# A minibinder against the KH domain of ribosomal protein uS3

Target sequence: IRAFVKKLLYHAGLSKIEIERAGGKVRLILSTARPGIVIGRKGVEIEKLRNDLRQKFGREFSLEVNEIR

Starting binder sequence: GDPIVITYADDDRVVMRAPRLRVEAVANRMSDGLFMVIAERIYRRRGVRLRQYDIVFLDTKSRAAAIRAALERALEFRRINAAEQ

Co-folded model of the target and the binder:
Amino acid sequence: IRAFVKKLLYHAGLSKIEIERAGGKVRLILSTARPGIVIGRKGVEIEKLRNDLRQKFGREFSLEVNEIR
Amino acid sequence: GDPIVITYADDDRVVMRAPRLRVEAVANRMSDGLFMVIAERIYRRRGVRLRQYDIVFLDTKSRAAAIRAALERALEFRRINAAEQ
Repeated sequence: IRAFVKKLLYHAGLSKIEIERAGGKVRLILSTARPGIVIGRKGVEIEKLRNDLRQKFGREFSLEVNEIR
Repeated sequence: GDPIVITYADDDRVVMRAPRLRVEAVANRMSDGLFMVIAERIYRRRGVRLRQYDIVFLDTKSRAAAIRAALERALEFRRINAAEQ
């Protein structure tokens, strides 16, 4: 999961990728200096990520994007 | 405590506001029928404005229900309490 996301979002400048598992749900936590690039206009880029993750791993992820300085 | 005010800005956007916390949420229906809810939380840490986004995908019957669920999740998140500075 981590390597796949790292490749997809290499251009977005991710600083950290965390994976949290709780109650059978998986949460992907992305830390970046530029959250707008990760999310995209109207969420287009983050929707692409969700679709790719669902297709690749066959499950739904919740996503968190944190701005860092 | 702090009262939370939920205001619809338009069909796609809901704003939740509290004295030390502001949350805006947008819900869009995706092509596979799920709602993608993007909740933006703006907080300050030592004078620096930071943003946290929670993106959830919900199989609900209404945009309002999807937004409410996502906002409740975002407000219950432990990092919100740590970032209220």

The target is the type-2 KH domain of small ribosomal subunit protein uS3 from Desulfovibrio desulfuricans. All structures and binding effects here are model predictions, not experimental results. Target residues are labelled as such, and all others belong to the 85-residue binder.

The site consists of a strand edge and the helical surface beside it. Binder strand 5 pairs with the edge, where Arg51, Tyr53 and Ile55 form backbone hydrogen bonds with target Glu67, Val65 and Leu63, respectively. Alongside, Met30, Met36 and Phe57 cover the stretch from target Gly43 to Arg50, and Asp32 forms salt bridges with target Arg50 and Arg54. Each variant is built on and compared with the incumbent, the best design so far.

## The binder's sheet and the paired strand

The first variant has alanine in place of Met36, which rests on target Gly43 and Glu47, and glycine in place of Ala66, a helix residue with no steady target contact. Predicted binding is much weaker, and the model finds no reliable bound arrangement. Lost packing or a helix loosened by glycine could be responsible.

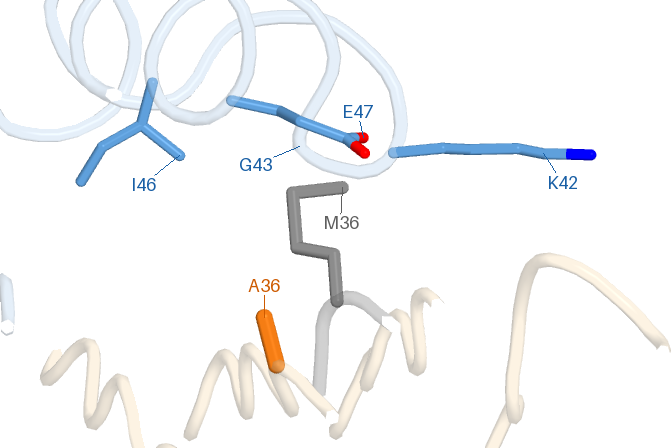
Alanine in place of Met36 near target Lys42, Gly43, Ile46 and Glu47, with the old side chain gray, the new one orange and the target's residues blue. Each close-up shows one of several predicted models, with close polar atoms joined by dashes; only those that persist from model to model count as bonds in the text.

Next come threonine in place of Val5, on strand 1 and without steady target contact, and lysine in place of Arg51, whose backbone bonds to target Glu67. The pair is predicted to boost binding greatly, and this variant becomes the incumbent. Lys51 keeps the backbone bonds, and Thr5 stays out of the interface. Gln52 gains a hydrogen bond to target Asn66, Phe57 reaches target Glu47, and Asp59 pairs with target Arg50 as Asp32 loses its salt bridges. Contacts at the mutated positions do not explain the gain.

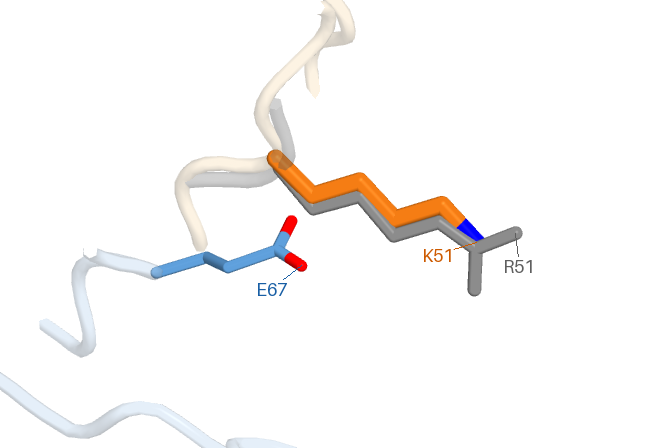
Lysine in place of Arg51, beside target Glu67.

On strand 5, a variant puts threonine in place of Leu50, which lies against target Glu67, and isoleucine in place of Phe57, which touches target Ile46, Glu47 and Arg50. By the model, it is far less likely to bind. No dependable complex emerges. Both mutations remove nonpolar surface, a plausible cost that cannot be assigned to either alone.

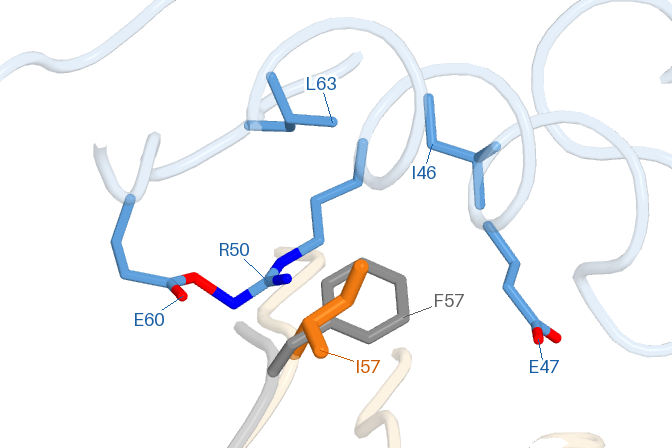
Isoleucine in place of Phe57, among target Ile46, Glu47, Arg50 and Leu63.

Arginine in place of Lys51, the backbone partner of target Glu67, is combined with tyrosine in place of Phe57, the ring against target Ile46, Glu47 and Arg50. This is expected to reduce affinity. Arg51 preserves the strand pairing, while Tyr57 bonds to the backbone of target Ile46 and contacts target Arg50 and Leu63. The Asp59 salt bridges disappear. The new hydrogen bond may not repay the cost of taking a hydroxyl out of water, though the tyrosine is not tested alone.

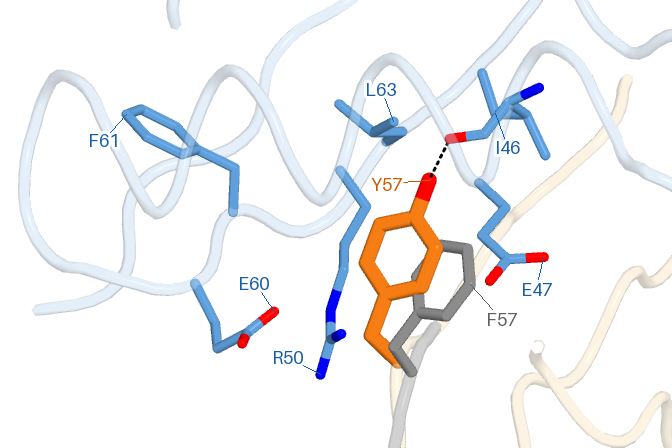
Tyrosine in place of Phe57, with target Ile46, Arg50 and Leu63.

Another variant has glycine in place of Leu34, which leans on target Arg50, and lysine in place of Tyr53, whose ring meets target Pro35, Ile39 and Val65. Predicted binding falls sharply, and the binder has no well-defined placement. Lysine probably suits that nonpolar patch poorly, and glycine may also destabilize strand 4.

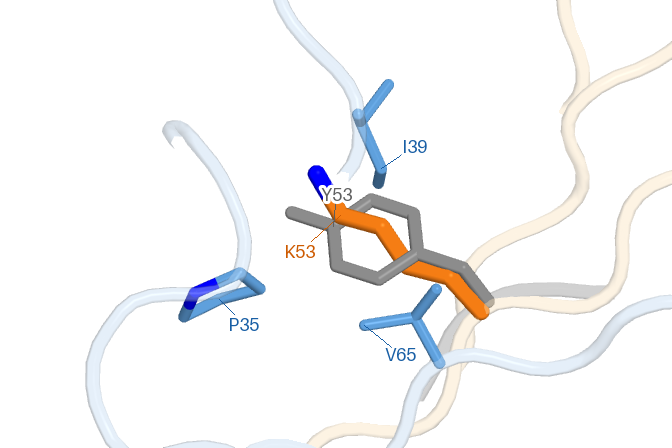
Lysine in place of Tyr53, by target Pro35, Ile39 and Val65.

Tyrosine in place of Phe57, against the target helix, now comes with alanine in place of Lys51, opposite target Glu67. The combination is predicted to diminish binding greatly, leaving no trustworthy complex. The same tyrosine costs less alongside Arg51, which suggests that a long, positive side chain at 51 helps near the glutamate, even though the hydrogen bonds there use the binder's backbone.

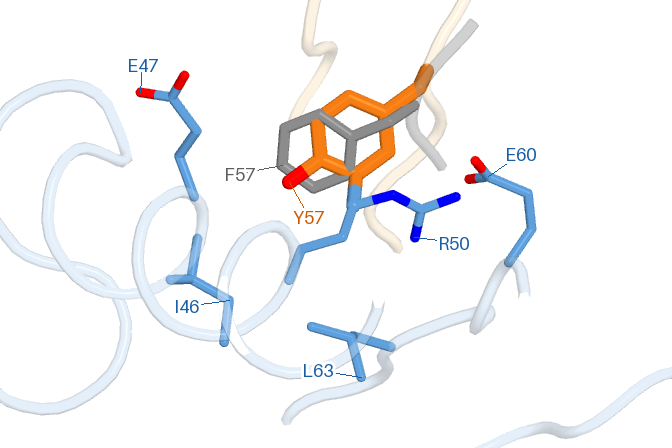
Tyrosine in place of Phe57, near target Ile46, Glu47, Arg50 and Glu60.

Glutamine in place of Phe57 is a lone change to the residue touching target Ile46, Glu47 and Arg50. Expected affinity is much lower. Of those partners, Gln57 retains only target Arg50, which also loses its salt bridge to Asp59. A polar amide is probably a poor substitute for hydrophobic bulk here.

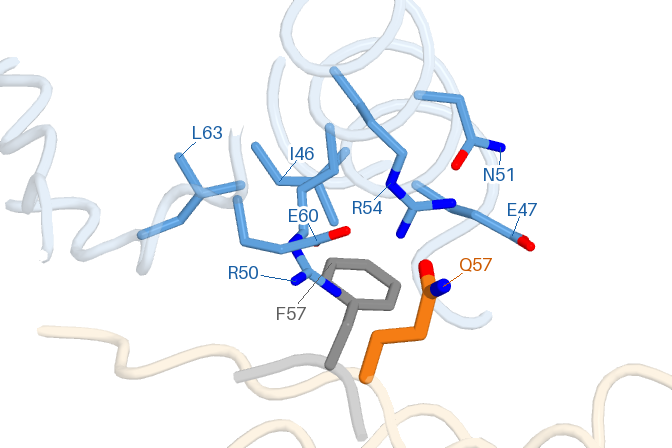
Glutamine in place of Phe57, with target Ile46, Glu47, Arg50 and Arg54.

The next variant carries methionine in place of Ile55, which pairs with and packs against target Leu63, and tyrosine in place of Asp59, a loop residue salt-bridged to target Arg50 and Arg54. The model rates it much less likely to bind and cannot place it with confidence. Losing a strand-favoring branched residue could matter, as could losing the negative charge.

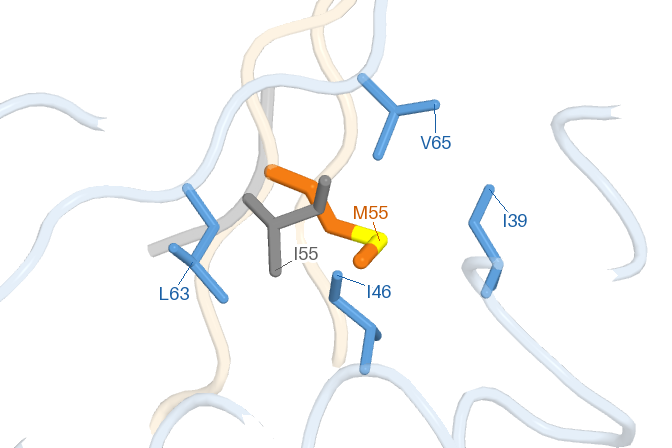
Methionine in place of Ile55, among target Ile39, Ile46, Leu63 and Val65.

Glutamate in place of Tyr53 changes only the residue covering target Pro35, Ile39 and Val65. Predicted binding is far weaker, with no convincing bound structure. Together with the lysine variant, this suggests that the patch needs a large, mostly nonpolar partner and tolerates charge poorly.

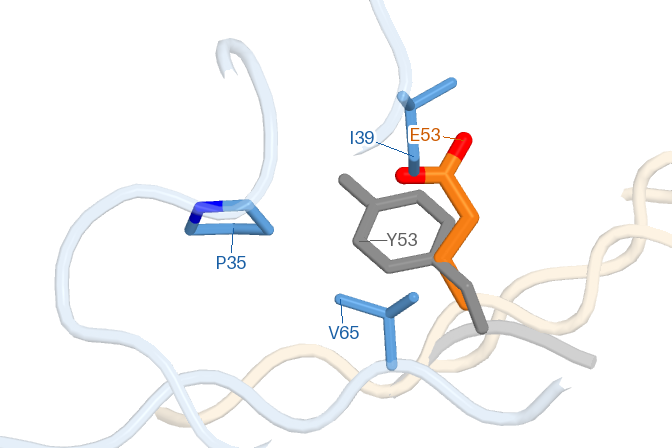
Glutamate in place of Tyr53, overlaid on the incumbent's pose beside target Pro35, Ile39 and Val65.

Aspartate in place of Arg49, which grazes target Glu67 and Arg69, accompanies histidine in place of Gln52, which hydrogen-bonds to target Glu64 and Asn66. The pair is expected to reduce affinity substantially. His52 keeps the bond to target Asn66 but not to target Glu64, which now has the like-charged Asp54 nearby. Asp49 only brushes target Glu67, and the Asp59 salt bridges are lost. Poorer hydrogen bonding and extra negative charge beside an acidic strand may both contribute.

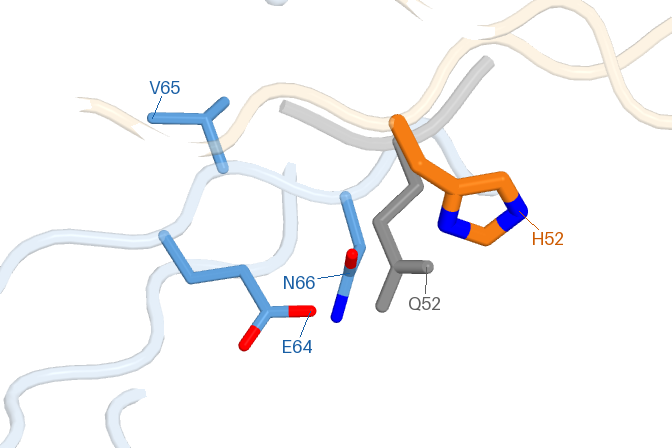
Histidine in place of Gln52, opposite target Glu64, Val65 and Asn66.

## Strand 4 and the target helix

One variant joins lysine in place of Leu34, which contacts target Arg50, with isoleucine in place of Phe57, which contacts target Ile46, Glu47 and Arg50. Predicted binding is about unchanged, and the incumbent stays. Ile57 lies against target Arg50 and Glu60, while Lys34 sits near the like charges of target Arg50 and Arg54. New hydrogen bonds from Asn28 to the backbone of target Lys42 and from Ser31 to target Glu47 may offset that repulsion. Isoleucine can thus serve at 57 in this setting, which casts suspicion on its earlier companion, Thr50.

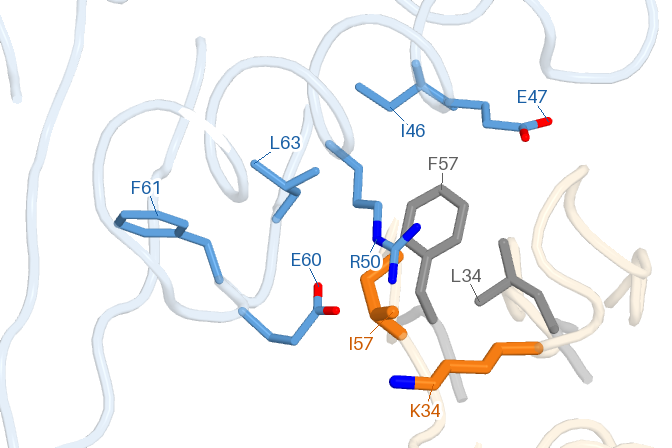
Isoleucine in place of Phe57 and lysine in place of Leu34, near target Ile46, Arg50 and Glu60.

Arginine in place of Met36 alters the side chain lying over target Gly43. Expected affinity stays about level, and the mutation is not kept. Arg36 preserves that packing and bonds to the backbone of target Lys42 and Gly43, while the Asp59 salt bridges are lost. Given the earlier alanine variant, length may matter more here than charge.

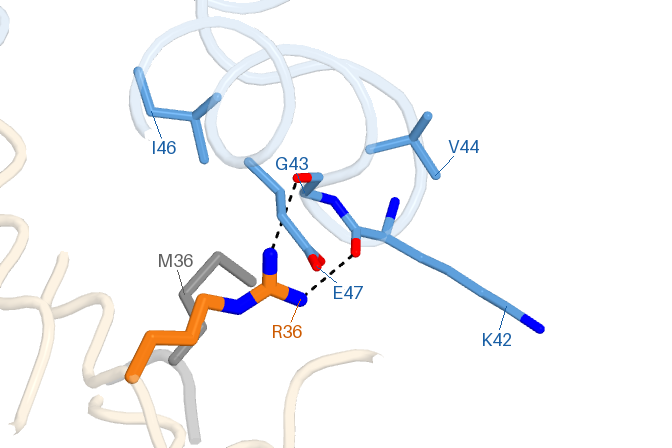
Arginine in place of Met36, over target Lys42, Gly43 and Glu47.

## The binder's helix and the interface rim

Arginine in place of Lys51, across from target Glu67, is now paired with glycine in place of Glu76, a helix residue without steady target contact. This variant is much less likely to bind, by the model, and has no reliable docked position. Since arginine maintains the strand pairing in other designs, helix destabilization by glycine is the likelier cause.

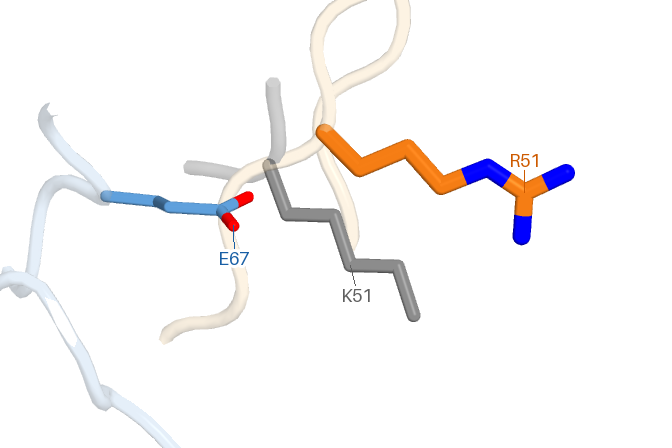
Arginine in place of Lys51, overlaid on the incumbent's pose beside target Glu67.

Glutamate in place of Leu75 changes the neighboring helix position, also without steady target contact. It is expected to enhance affinity, and the variant becomes the incumbent. Glu75 stays out of the interface. Elsewhere, Asn28 bonds to the backbone of target Lys42, Met30 meets target Arg50, and the Ser31 backbone bonds to target Glu47, while Asp59 loses its salt bridges. Similar shifts occur in variants that bring no gain, so the contacts do not settle the cause.

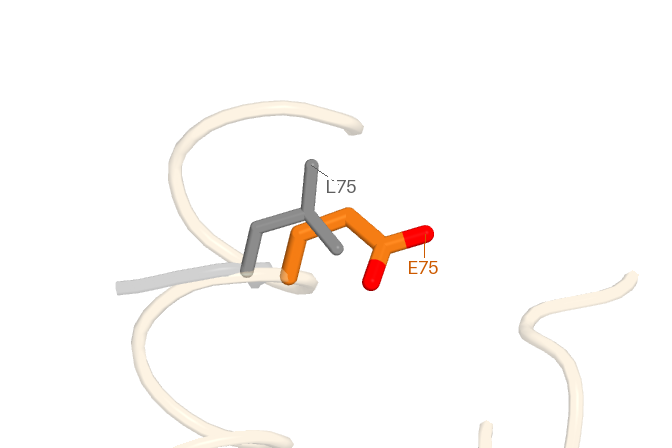
Glutamate in place of Leu75, with no target residue close enough to draw.

On strand 3, histidine in place of Met30 replaces a side chain spanning target Glu47 and Arg50. It is predicted to diminish binding. His30 touches and hydrogen-bonds to target Glu47 but no longer reaches target Arg50, and the Asp32 salt bridges and Asn28 hydrogen bond are lost. Flexible methionine may fit along these long side chains better than a rigid polar ring.

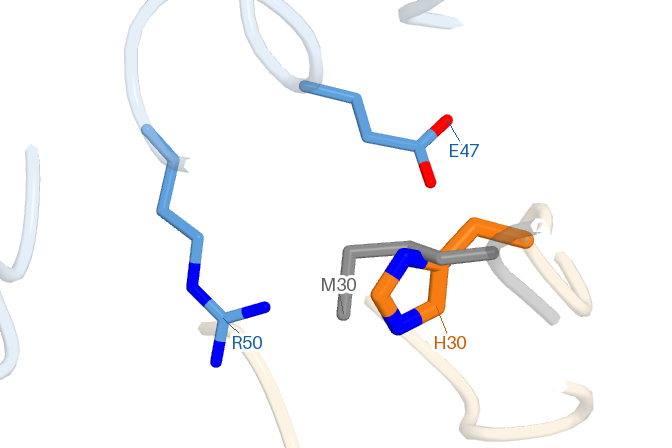
Histidine in place of Met30, by target Glu47 and Arg50.

Arginine in place of Lys51, which bonds through its backbone to target Glu67, is next tested alone. Predicted binding is essentially the same, so lysine stays. Arg51 keeps the backbone bonds and adds a salt bridge to target Glu67, without evident benefit. Either positive residue seems adequate. This points to Thr5 for the earlier gain, and to Tyr57 and Gly76 for the losses seen alongside Arg51, although the background now differs.

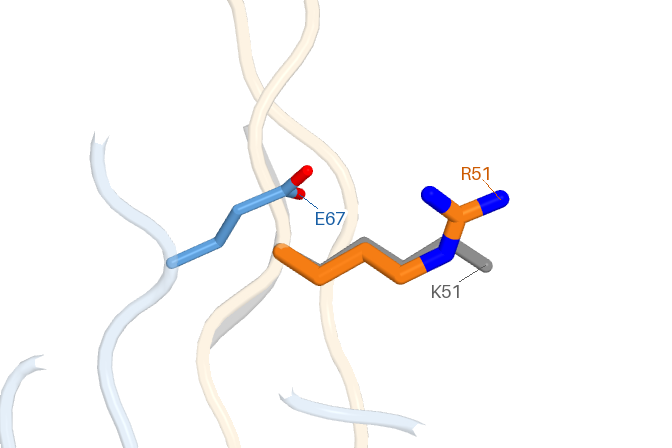
Arginine in place of Lys51, facing target Glu67.

Valine in place of Ile38, which lightly touches target Ile39, Gly43 and Ile46, comes with lysine in place of Arg49, which grazes target Glu67 and Arg69. Predicted binding is weaker. Val38 has no steady contact, Lys49 brushes only target Glu67, Ile55 leaves target Ile39, and Asn28 loses its hydrogen bond. Shortening these marginal residues may loosen their neighbors' fit, but their effects cannot be separated.

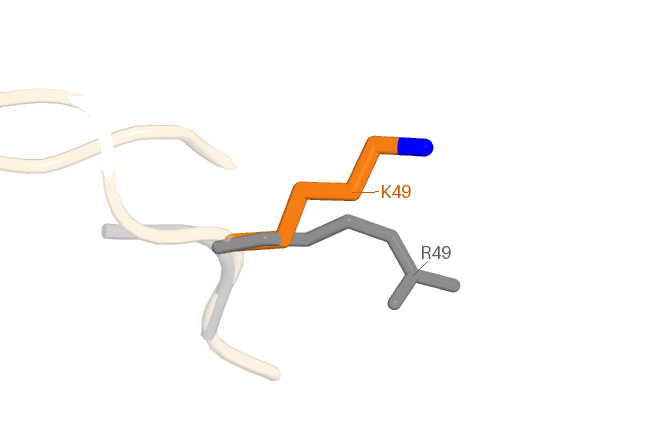
Lysine in place of Arg49, with no target residue close enough to draw.

## The whole interface

The best design has threonine in place of Val5, lysine in place of Arg51 and glutamate in place of Leu75. Its predicted binding is much stronger than that of the start, and its interface is modelled with confidence.

Best binder sequence: GDPITITYADDDRVVMRAPRLRVEAVANRMSDGLFMVIAERIYRRRGVRLKQYDIVFLDTKSRAAAIRAALERAEEFRRINAAEQ

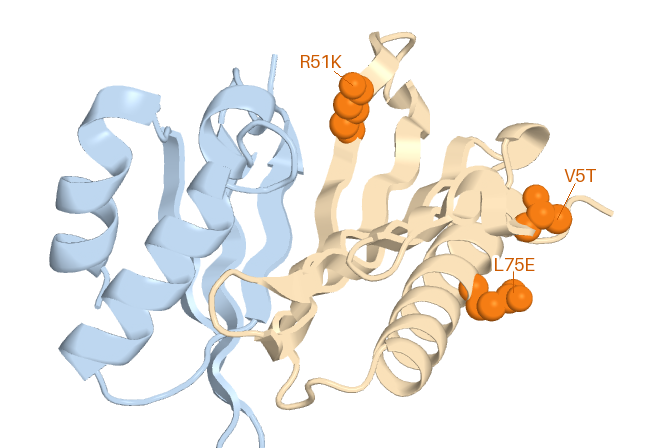
The whole complex, with the target pale blue, the binder pale orange and the side chains that differ from the start as orange spheres.

The predictions favor a binder strand that pairs with target Leu63, Val65 and Glu67. Along it, they favor tyrosine at 53 over target Pro35, Ile39 and Val65, and a hydrophobic residue at 57 against target Arg50, either phenylalanine or, in one setting, isoleucine. Lysine or arginine suits position 51. Paired mutations give less certain support for keeping Leu50, Gln52 and Ile55.

Against the target helix, the preferred arrangement has methionine at 30, a long side chain at 36 and a loop aspartate near target Arg50 and Arg54. Outside the interface, the model favors Glu75 and probably Thr5. It argues against charge at 53, glutamine at 57 and histidine at 30 and, more tentatively, against glycine in the binder's helix or sheet and added negative charge beside the target's acidic strand.